# Mutating a nanobody against a Chloroflexota nucleotidyltransferase domain

The target was a nucleotidyltransferase domain-containing protein from Chloroflexota.

Target sequence: MSAAQKQGVSADTLNKIVEKLVALASPSKIILFGSNARGEATPRSDLDILVIERELTTQHAEALRLGRALRHFMLPIDLVVVSETQFNRYRQVPGTVYYNSQKEGRVLYAQ

Starting nanobody, numbered sequentially like the target: QVQLQESGGGLVQPGGSLRLSCAASGTIVSDYAMGWYRQAPGKERELVASITPFGGTRYAESVEGRFTISRDNVKNTLYLQMNSLKPEDTAMYYCRDEQSESWGQGTQVTVSS

Modelled complex:
């Protein structure tokens, strides 16, 4: 959070991104991960967001749908979309984005 | 180790108000997403209100405009202000730290004439 604020991504903008994702996907969880979660972000860093949905038919199509909806924020957002089942399967497997996001990420929303 | 203790529940007449408190230890209520949930008899637990680490709030449609989630960083406490209470709001209310996935023990709210 504070590193993201230092690098120009405001708290208000992050809240709007969360609100948009919740409205579009009704996710079970949204996690900020990567350099922004670790407080190591630079101006060139992507904003890394993991979206966890209860049921997910096609990861690629869903990531495109959500990514398009976020384009107006004009930020380099790296959006990873997974099902609860896939997240729970791999959150305990070192080296995966799911393990790292659980260990170092910050939960922004859950239901 | 995260511990959450809810308080402020009770019996209230329709139209009344209550403020629930969730005292936290082992976590900082302003650093992570927090939520208030409720569970009525025979129903599943449902999210009532959430707050992002950045202060953004979201409410269930059934309570929007009547309930307000907030937090006090000095007291490390999460609140739910409940106004214009209805019999349908009767439930056990729980706070949750979404980072640790920890639950409080709950506080009962009963709205009856």
């Amino acid at each position: 959070m504070s590193a993201a604020q230092k690098q120009g991504v405001s708290a208000d903008t992050l809240n709007k991104i969360v609100e948009k994702l919740v409205a579009l996907a009704s996710p079970s969880k949204i996690i900020l991960f990567g350099s922004n979660a670790r407080g190591e972000a630079t101006p060139r860093s992507d904003l890394d967001i993991l979206v966890i949905e209860r049921e997910l038919t096609t990861q690629h199509a869903e990531a495109l749908r959500l990514g398009r909806a976020l384009r107006h924020f004009m930020l380099p957002i790296d959006l990873v979309v997974v099902s609860e089942t896939q997240f729970n399967r791999y959150r305990q497997v070192p080296g995966t984005v799911y393990y790292n996001s659980q260990k170092e990420g910050r939960v922004l929303y859950a239901q | 180790q995260v511990q959450l203790q809810e308080s402020g529940g009770g019996l209230v007449q329709p139209g009344g108000s209550l403020r629930l408190s969730c005292a936290a230890s082992g976590t900082i209520v302003s650093d992570y997403a927090m939520g208030w949930y409720r569970q009525a008899p025979g129903k599943e637990r449902e999210l009532v209100a959430s707050i992002t680490p950045f202060g953004g709030t979201r409410y269930a449609e059934s309570v929007e405009g009547r309930f307000t989630i907030s937090r006090d960083n000095v007291k490390n406490t999460l609140y739910l202000q409940m106004n214009s209470l209805k019999p349908e709001d009767t439930a056990m209310y729980y706070c949750r730290d979404e980072q640790s996935e920890s639950w409080g023990q709950g506080t009962q709210v009963t709205v009856s004439s």

All structures and binding outcomes here were predicted by computer, and none was measured.

## 1. F54L and Q99R

The candidate with F54L and Q99R was predicted to fall far short of the reference, initially the starting nanobody. In CDR2, F54 had nestled against target M1, A11, L14 and L108, while Q99 in CDR3 had hydrogen-bonded to the target backbone at G105 and V107. No reliable complex emerged with the smaller leucine and longer arginine, and either could have been responsible.

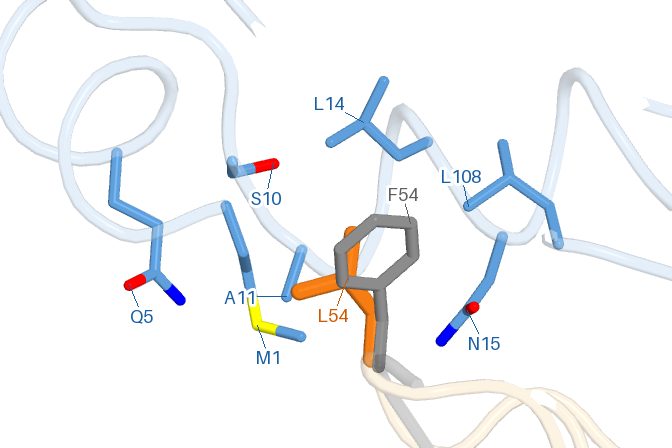
F54L, with the variant overlaid on the earlier pose, near target A11, L14, N15 and L108 (old side chain gray, new orange, target blue). Only one of the repeated predictions is pictured each time, with dashes for its possible hydrogen bonds; a bond that most other predictions lack is treated as absent in the text.

## 2. D31Q

Predicted binding for the D31Q candidate was stronger than for the reference, which it replaced. This CDR1 position kept its backbone hydrogen bond to target R106, and the binder's neighboring Y32 now leaned on that arginine too. Giving up a negative charge near arginine is not an obvious gain, so the benefit may have come from how the loop settled.

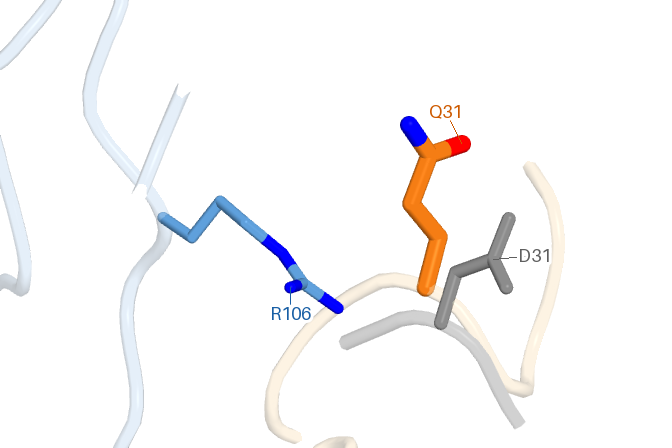
D31Q beside target R106.

## 3. E101Q

E101Q produced looser predicted binding than the reference and was dropped. E101 in CDR3 had formed salt bridges with target K29 and R91, whereas glutamine only grazed K29. The two side chains are nearly the same shape, which pointed to the negative charge as the useful feature.

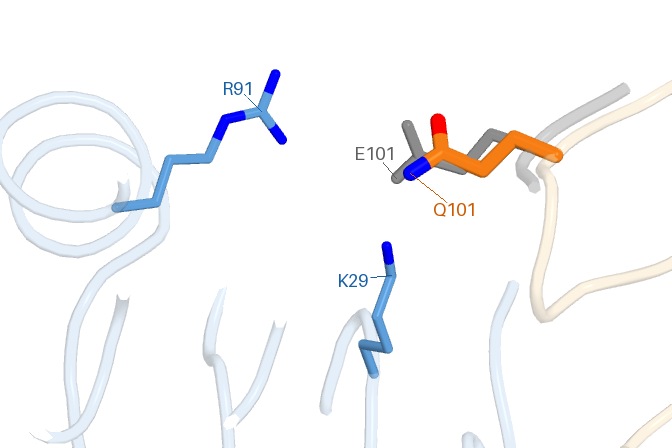
E101Q with target K29 and R91.

## 4. E98K and E101Y

The candidate carrying E98K and E101Y was expected to underperform the reference badly, and it could not be placed dependably on the target. In CDR3, E98 had rested against target A110, and E101 had paired with K29 and R91. Removing both acids and adding a lysine probably suited this basic patch poorly.

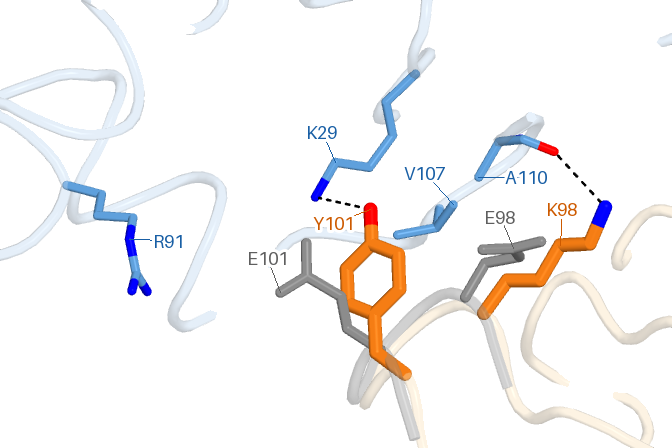
E98K and E101Y with target K29, R91, V107 and A110.

## 5. T52K

Binding for the T52K candidate was modelled as far weaker than for the reference. T52 in CDR2 had hydrogen-bonded to N15 on a target helix. With lysine, no convincing arrangement was found, perhaps because a long, charged chain could not fit where threonine had sat.

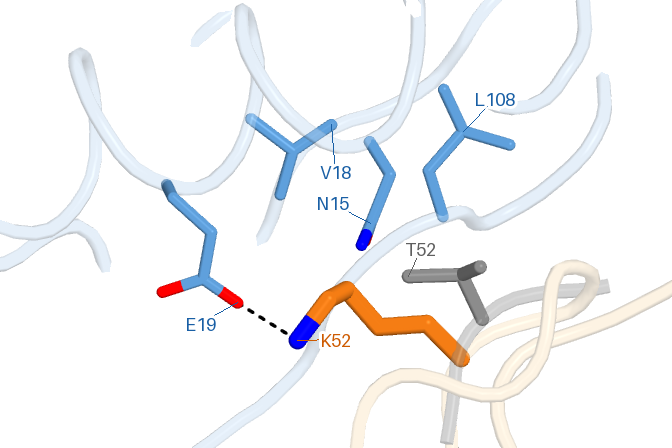
T52K among target N15, V18, E19 and L108.

## 6. E98Y

E98Y gave much looser computed binding than the reference. Tyrosine kept the contact with target A110 and reached V107 and Y109, while binder R96 gained a hydrogen bond to the target's Q111 backbone. However, binder A33 lost side-chain contact with target V107, and framework L47 with target Q111. The bulky ring may have made its contacts at its neighbors' expense.

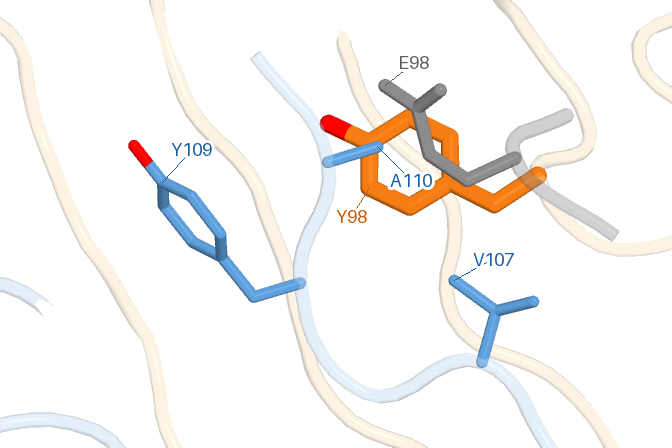
E98Y against target V107, Y109 and A110.

## 7. T52I

The T52I candidate was predicted to trail the reference by a wide margin and yielded no trustworthy complex. Isoleucine branches like threonine but is larger and lacks a hydroxyl to offer target N15. Together with T52K, this suggested a site suited to a small polar residue.

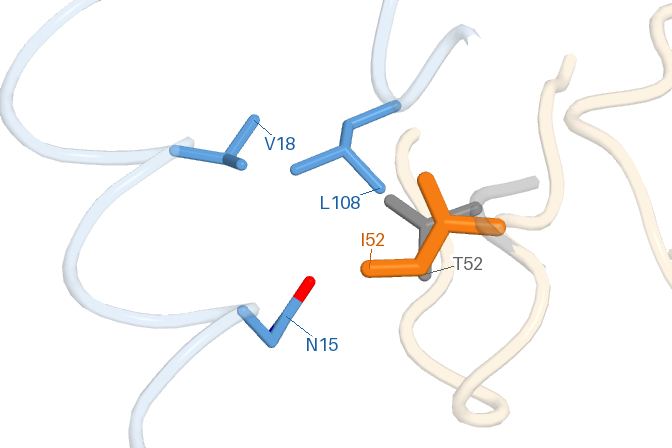
T52I near target N15, V18 and L108.

## 8. P53I and F54Y

Predicted binding with P53I and F54Y was far below that of the reference. Isoleucine still met target L108, but tyrosine lay against N15, abandoning phenylalanine's contacts with target A11, L14, R106 and L108. Backbone hydrogen bonds also vanished, from binder positions 54 and 56 to target N15 and from binder A33 to target V107. Either losing proline's rigidity or adding a hydroxyl in greasy surroundings could have displaced CDR2.

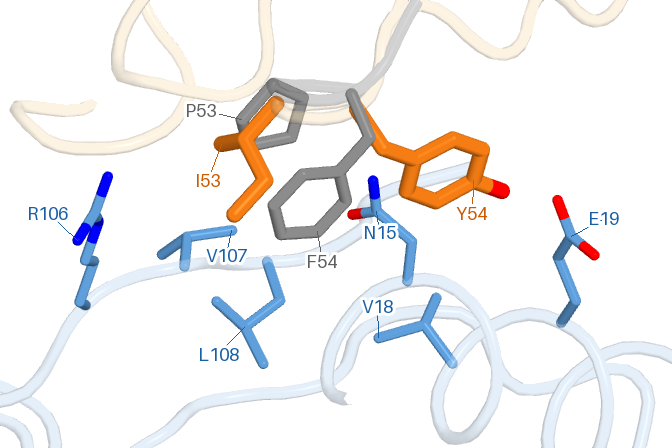
P53I and F54Y, with the old binder overlaid on the new pose, near target N15, V18, R106 and L108.

## 9. E98L

E98L produced tighter predicted binding than the reference and was carried forward. Leucine lay against target A110 as glutamate had, and binder R58 gained contact with target Y109. The gain came even though binder A33 lost its V107 backbone bond and L108 contact, and binder L47 left Q111. Leucine plausibly suited the nonpolar alanine better than a charge did, without tyrosine's bulk.

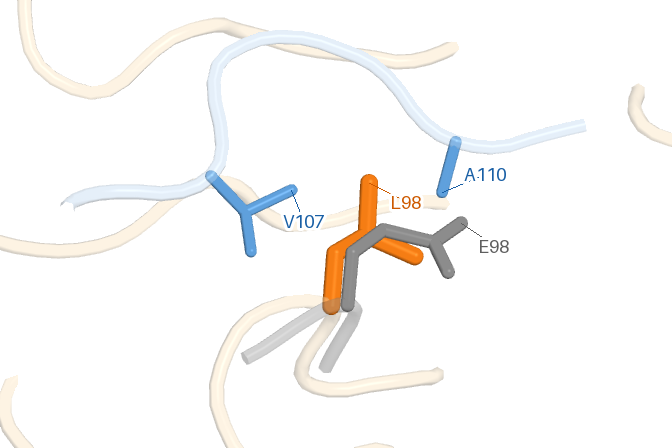
E98L beside target V107 and A110.

## 10. I28T and G55D

The candidate with I28T and G55D was predicted to outbind the reference and took its place. Position 28 in CDR1 had no lasting target contact with either residue, and position 55 in CDR2 only brushed target N15 throughout. Nearby, binder T52 traded its N15 hydrogen bond for contact with target L108, while binder P53 left L108 and F54 left A11. These contacts did not explain the improvement or show which mutation mattered.

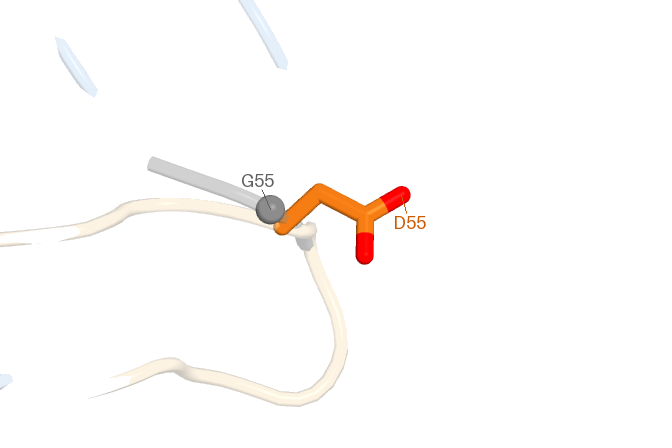
G55D, with no target residue close enough to be drawn.

## 11. Y32F

Binding for the Y32F candidate was computed to be about level with the reference, which stayed unchanged. Both rings rested against target R106 from CDR1, so the hydroxyl appeared to add little.

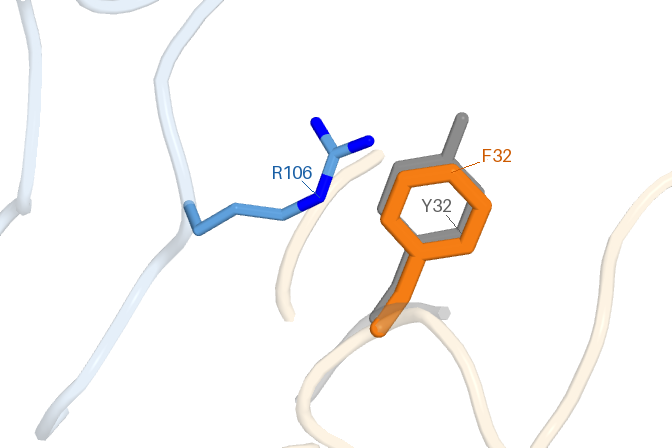
Y32F beside target R106.

## 12. S50N and R58G

Together, S50N and R58G gave tighter modelled binding, and this candidate became the reference. In CDR2, asparagine reached target Y109, which serine had not held steadily, while glycine gave up arginine's contacts with V22 and Y109.

Framework L47 also met target Y109, and framework Y37 moved its hydrogen bond from the target's Q111 backbone to that of A110. Binder A33 shifted from target V107 to L108, and binder Y32 left R106. The nanobody seemed to have resettled along the target strand, though neither mutation alone could be credited from this candidate.

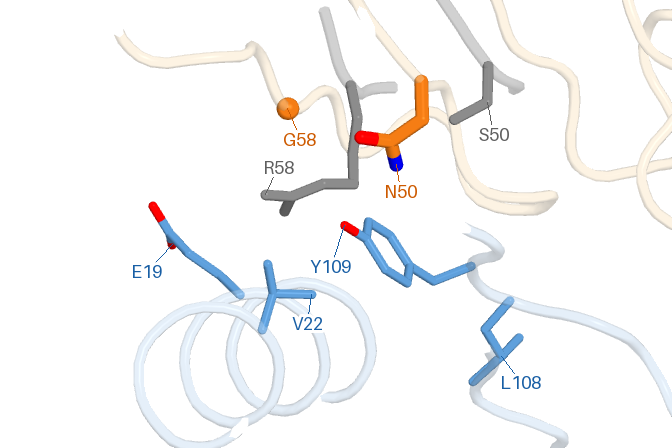
S50N and R58G with target E19, V22, L108 and Y109.

## 13. Y32F and G58R

The candidate with Y32F and G58R was expected to underperform the reference. Phenylalanine only skimmed target R106, the restored arginine touched target V22, and binder F54 gained contact with target L32. Y32F had been neutral earlier, making arginine the likelier cause, although the added contacts did not explain the decline.

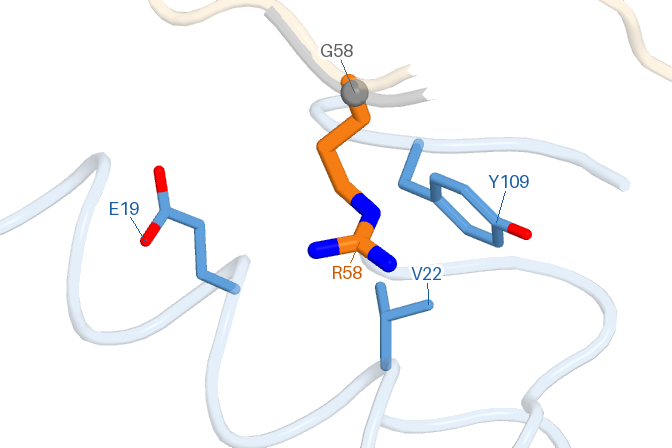
G58R near target E19, V22 and Y109.

## 14. P53V

Predicted binding for the P53V candidate was far weaker than for the reference. Proline had sat against target L108 in the reference, but valine found no stable partner. Binder A33 also lost L108, binder L98 lost Y109, and binder E101 lost its salt bridge to R91. Such scattered losses suggested that proline shaped CDR2 in a way that seated the whole nanobody.

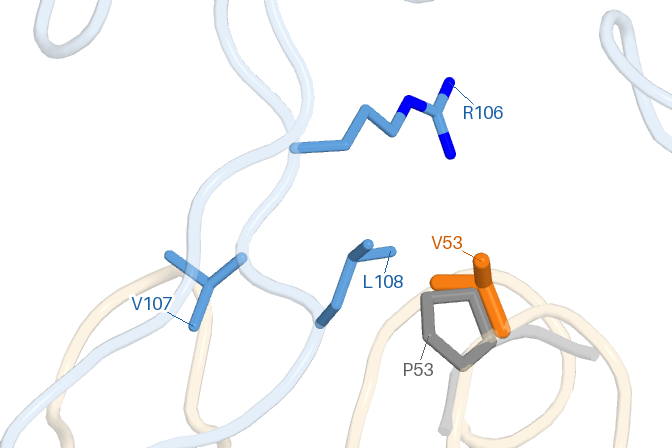
P53V near target R106, V107 and L108.

## 15. T57I and G58R

T57I with G58R produced much looser predicted binding than the reference. Position 57 in CDR2 made no persistent target contact before or after, while arginine spread across target V18, V22 and Y109. Binder Y32, T52 and F54 gained contacts too, but binder A33 lost L108, N50 lost Y109, and T52 lost the N15 hydrogen bond it had in the reference. The new contacts apparently could not compensate.

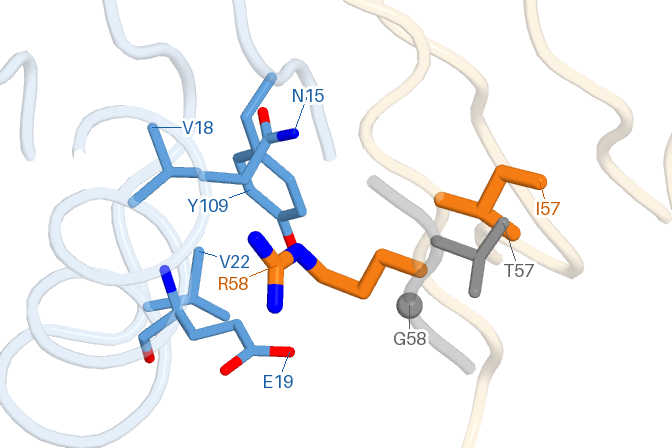
T57I and G58R with target N15, V18, E19, V22 and Y109.

## 16. N50S and T57I

The candidate with N50S and T57I was computed to fall well behind the reference. The shorter serine let go of target Y109, and isoleucine again stayed clear of the target. Binder A33 lost L108, and binder E101 lost its R91 salt bridge. T57I had now featured in two large declines, hinting at an effect on loop shape, but it was never tested alone.

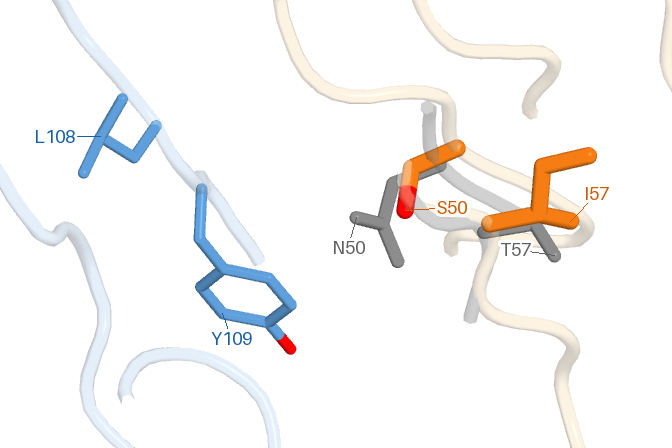
N50S and T57I with target L108 and Y109.

## 17. A33I and R96F

Binding with A33I and R96F was predicted to be far poorer than for the reference, and no credible complex formed. A33 in CDR1 had sat against target L108, while R96 in CDR3 lightly touched A110 and Q111. Either the larger isoleucine or the rigid ring may have crowded the target strand.

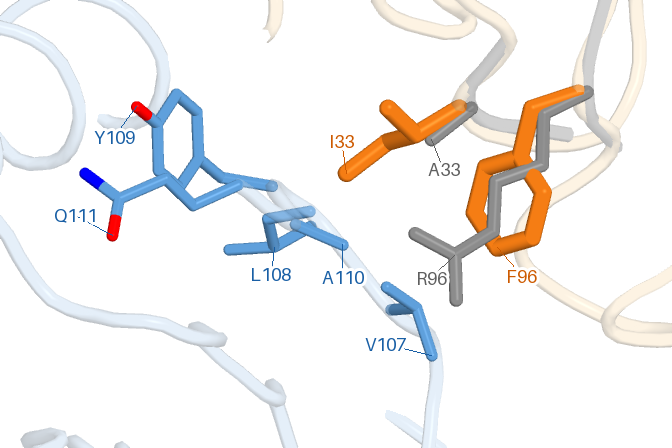
A33I and R96F, with the variant overlaid on the earlier pose, along target V107 to Q111.

## 18. G58R

G58R alone gave looser predicted binding than the reference. Arginine again touched target V22, and binder F54 again reached target L32. This showed that arginine was enough to cause a decline without Y32F, although the contacts did not reveal why. Glycine may have allowed CDR2 to sit more comfortably.

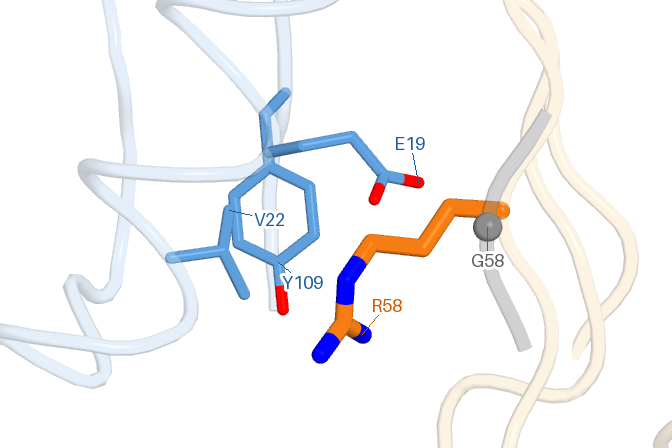
G58R beside target E19, V22 and Y109.

## The final design and what the target favors

Candidate 12 was the best overall, carrying I28T, D31Q, S50N, G55D, R58G and E98L. It had a confidently modelled interface and was predicted to bind far better than the starting nanobody.

Final sequence: QVQLQESGGGLVQPGGSLRLSCAASGTTVSQYAMGWYRQAPGKERELVANITPFDGTGYAESVEGRFTISRDNVKNTLYLQMNSLKPEDTAMYYCRDLQSESWGQGTQVTVSS

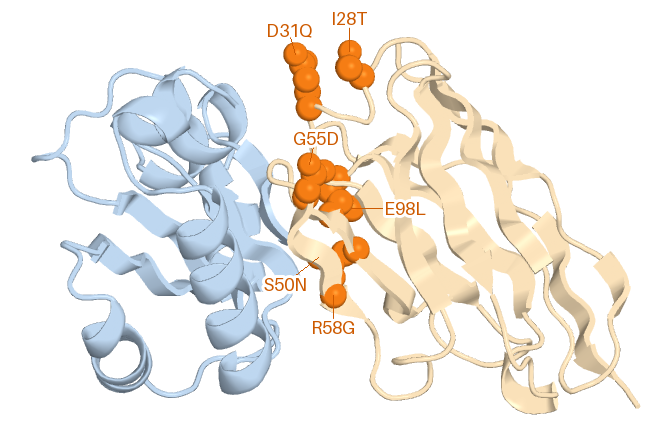
The whole final complex, with the target pale blue, the binder pale orange and side chains that differ from the start as orange spheres.

The predictions favored a close fit along target G105 to Q111. Binder Q31, Q99 and Y37 supplied hydrogen bonds involving the backbone. Small A33 and rigid P53 met target L108, N50 and L47 met Y109, and the medium-sized hydrophobic L98 covered Y109 and A110. On the adjacent target helix, the models favored small, polar T52 by N15 and the nonpolar ring of F54 against A11 and L14, although F54 was never changed alone. The target's K29 and R91 called for a negative charge at binder position 101, and glycine was preferred over arginine at 58.

The predictions argued against larger residues at 52, replacing proline at 53, tyrosine at 98 and neutralizing 101. Extra bulk at 33 or 96 and isoleucine at 57 were also suspect, though seen only in paired mutations. Across these candidates, a good fit seemed to matter more than a side chain's reach.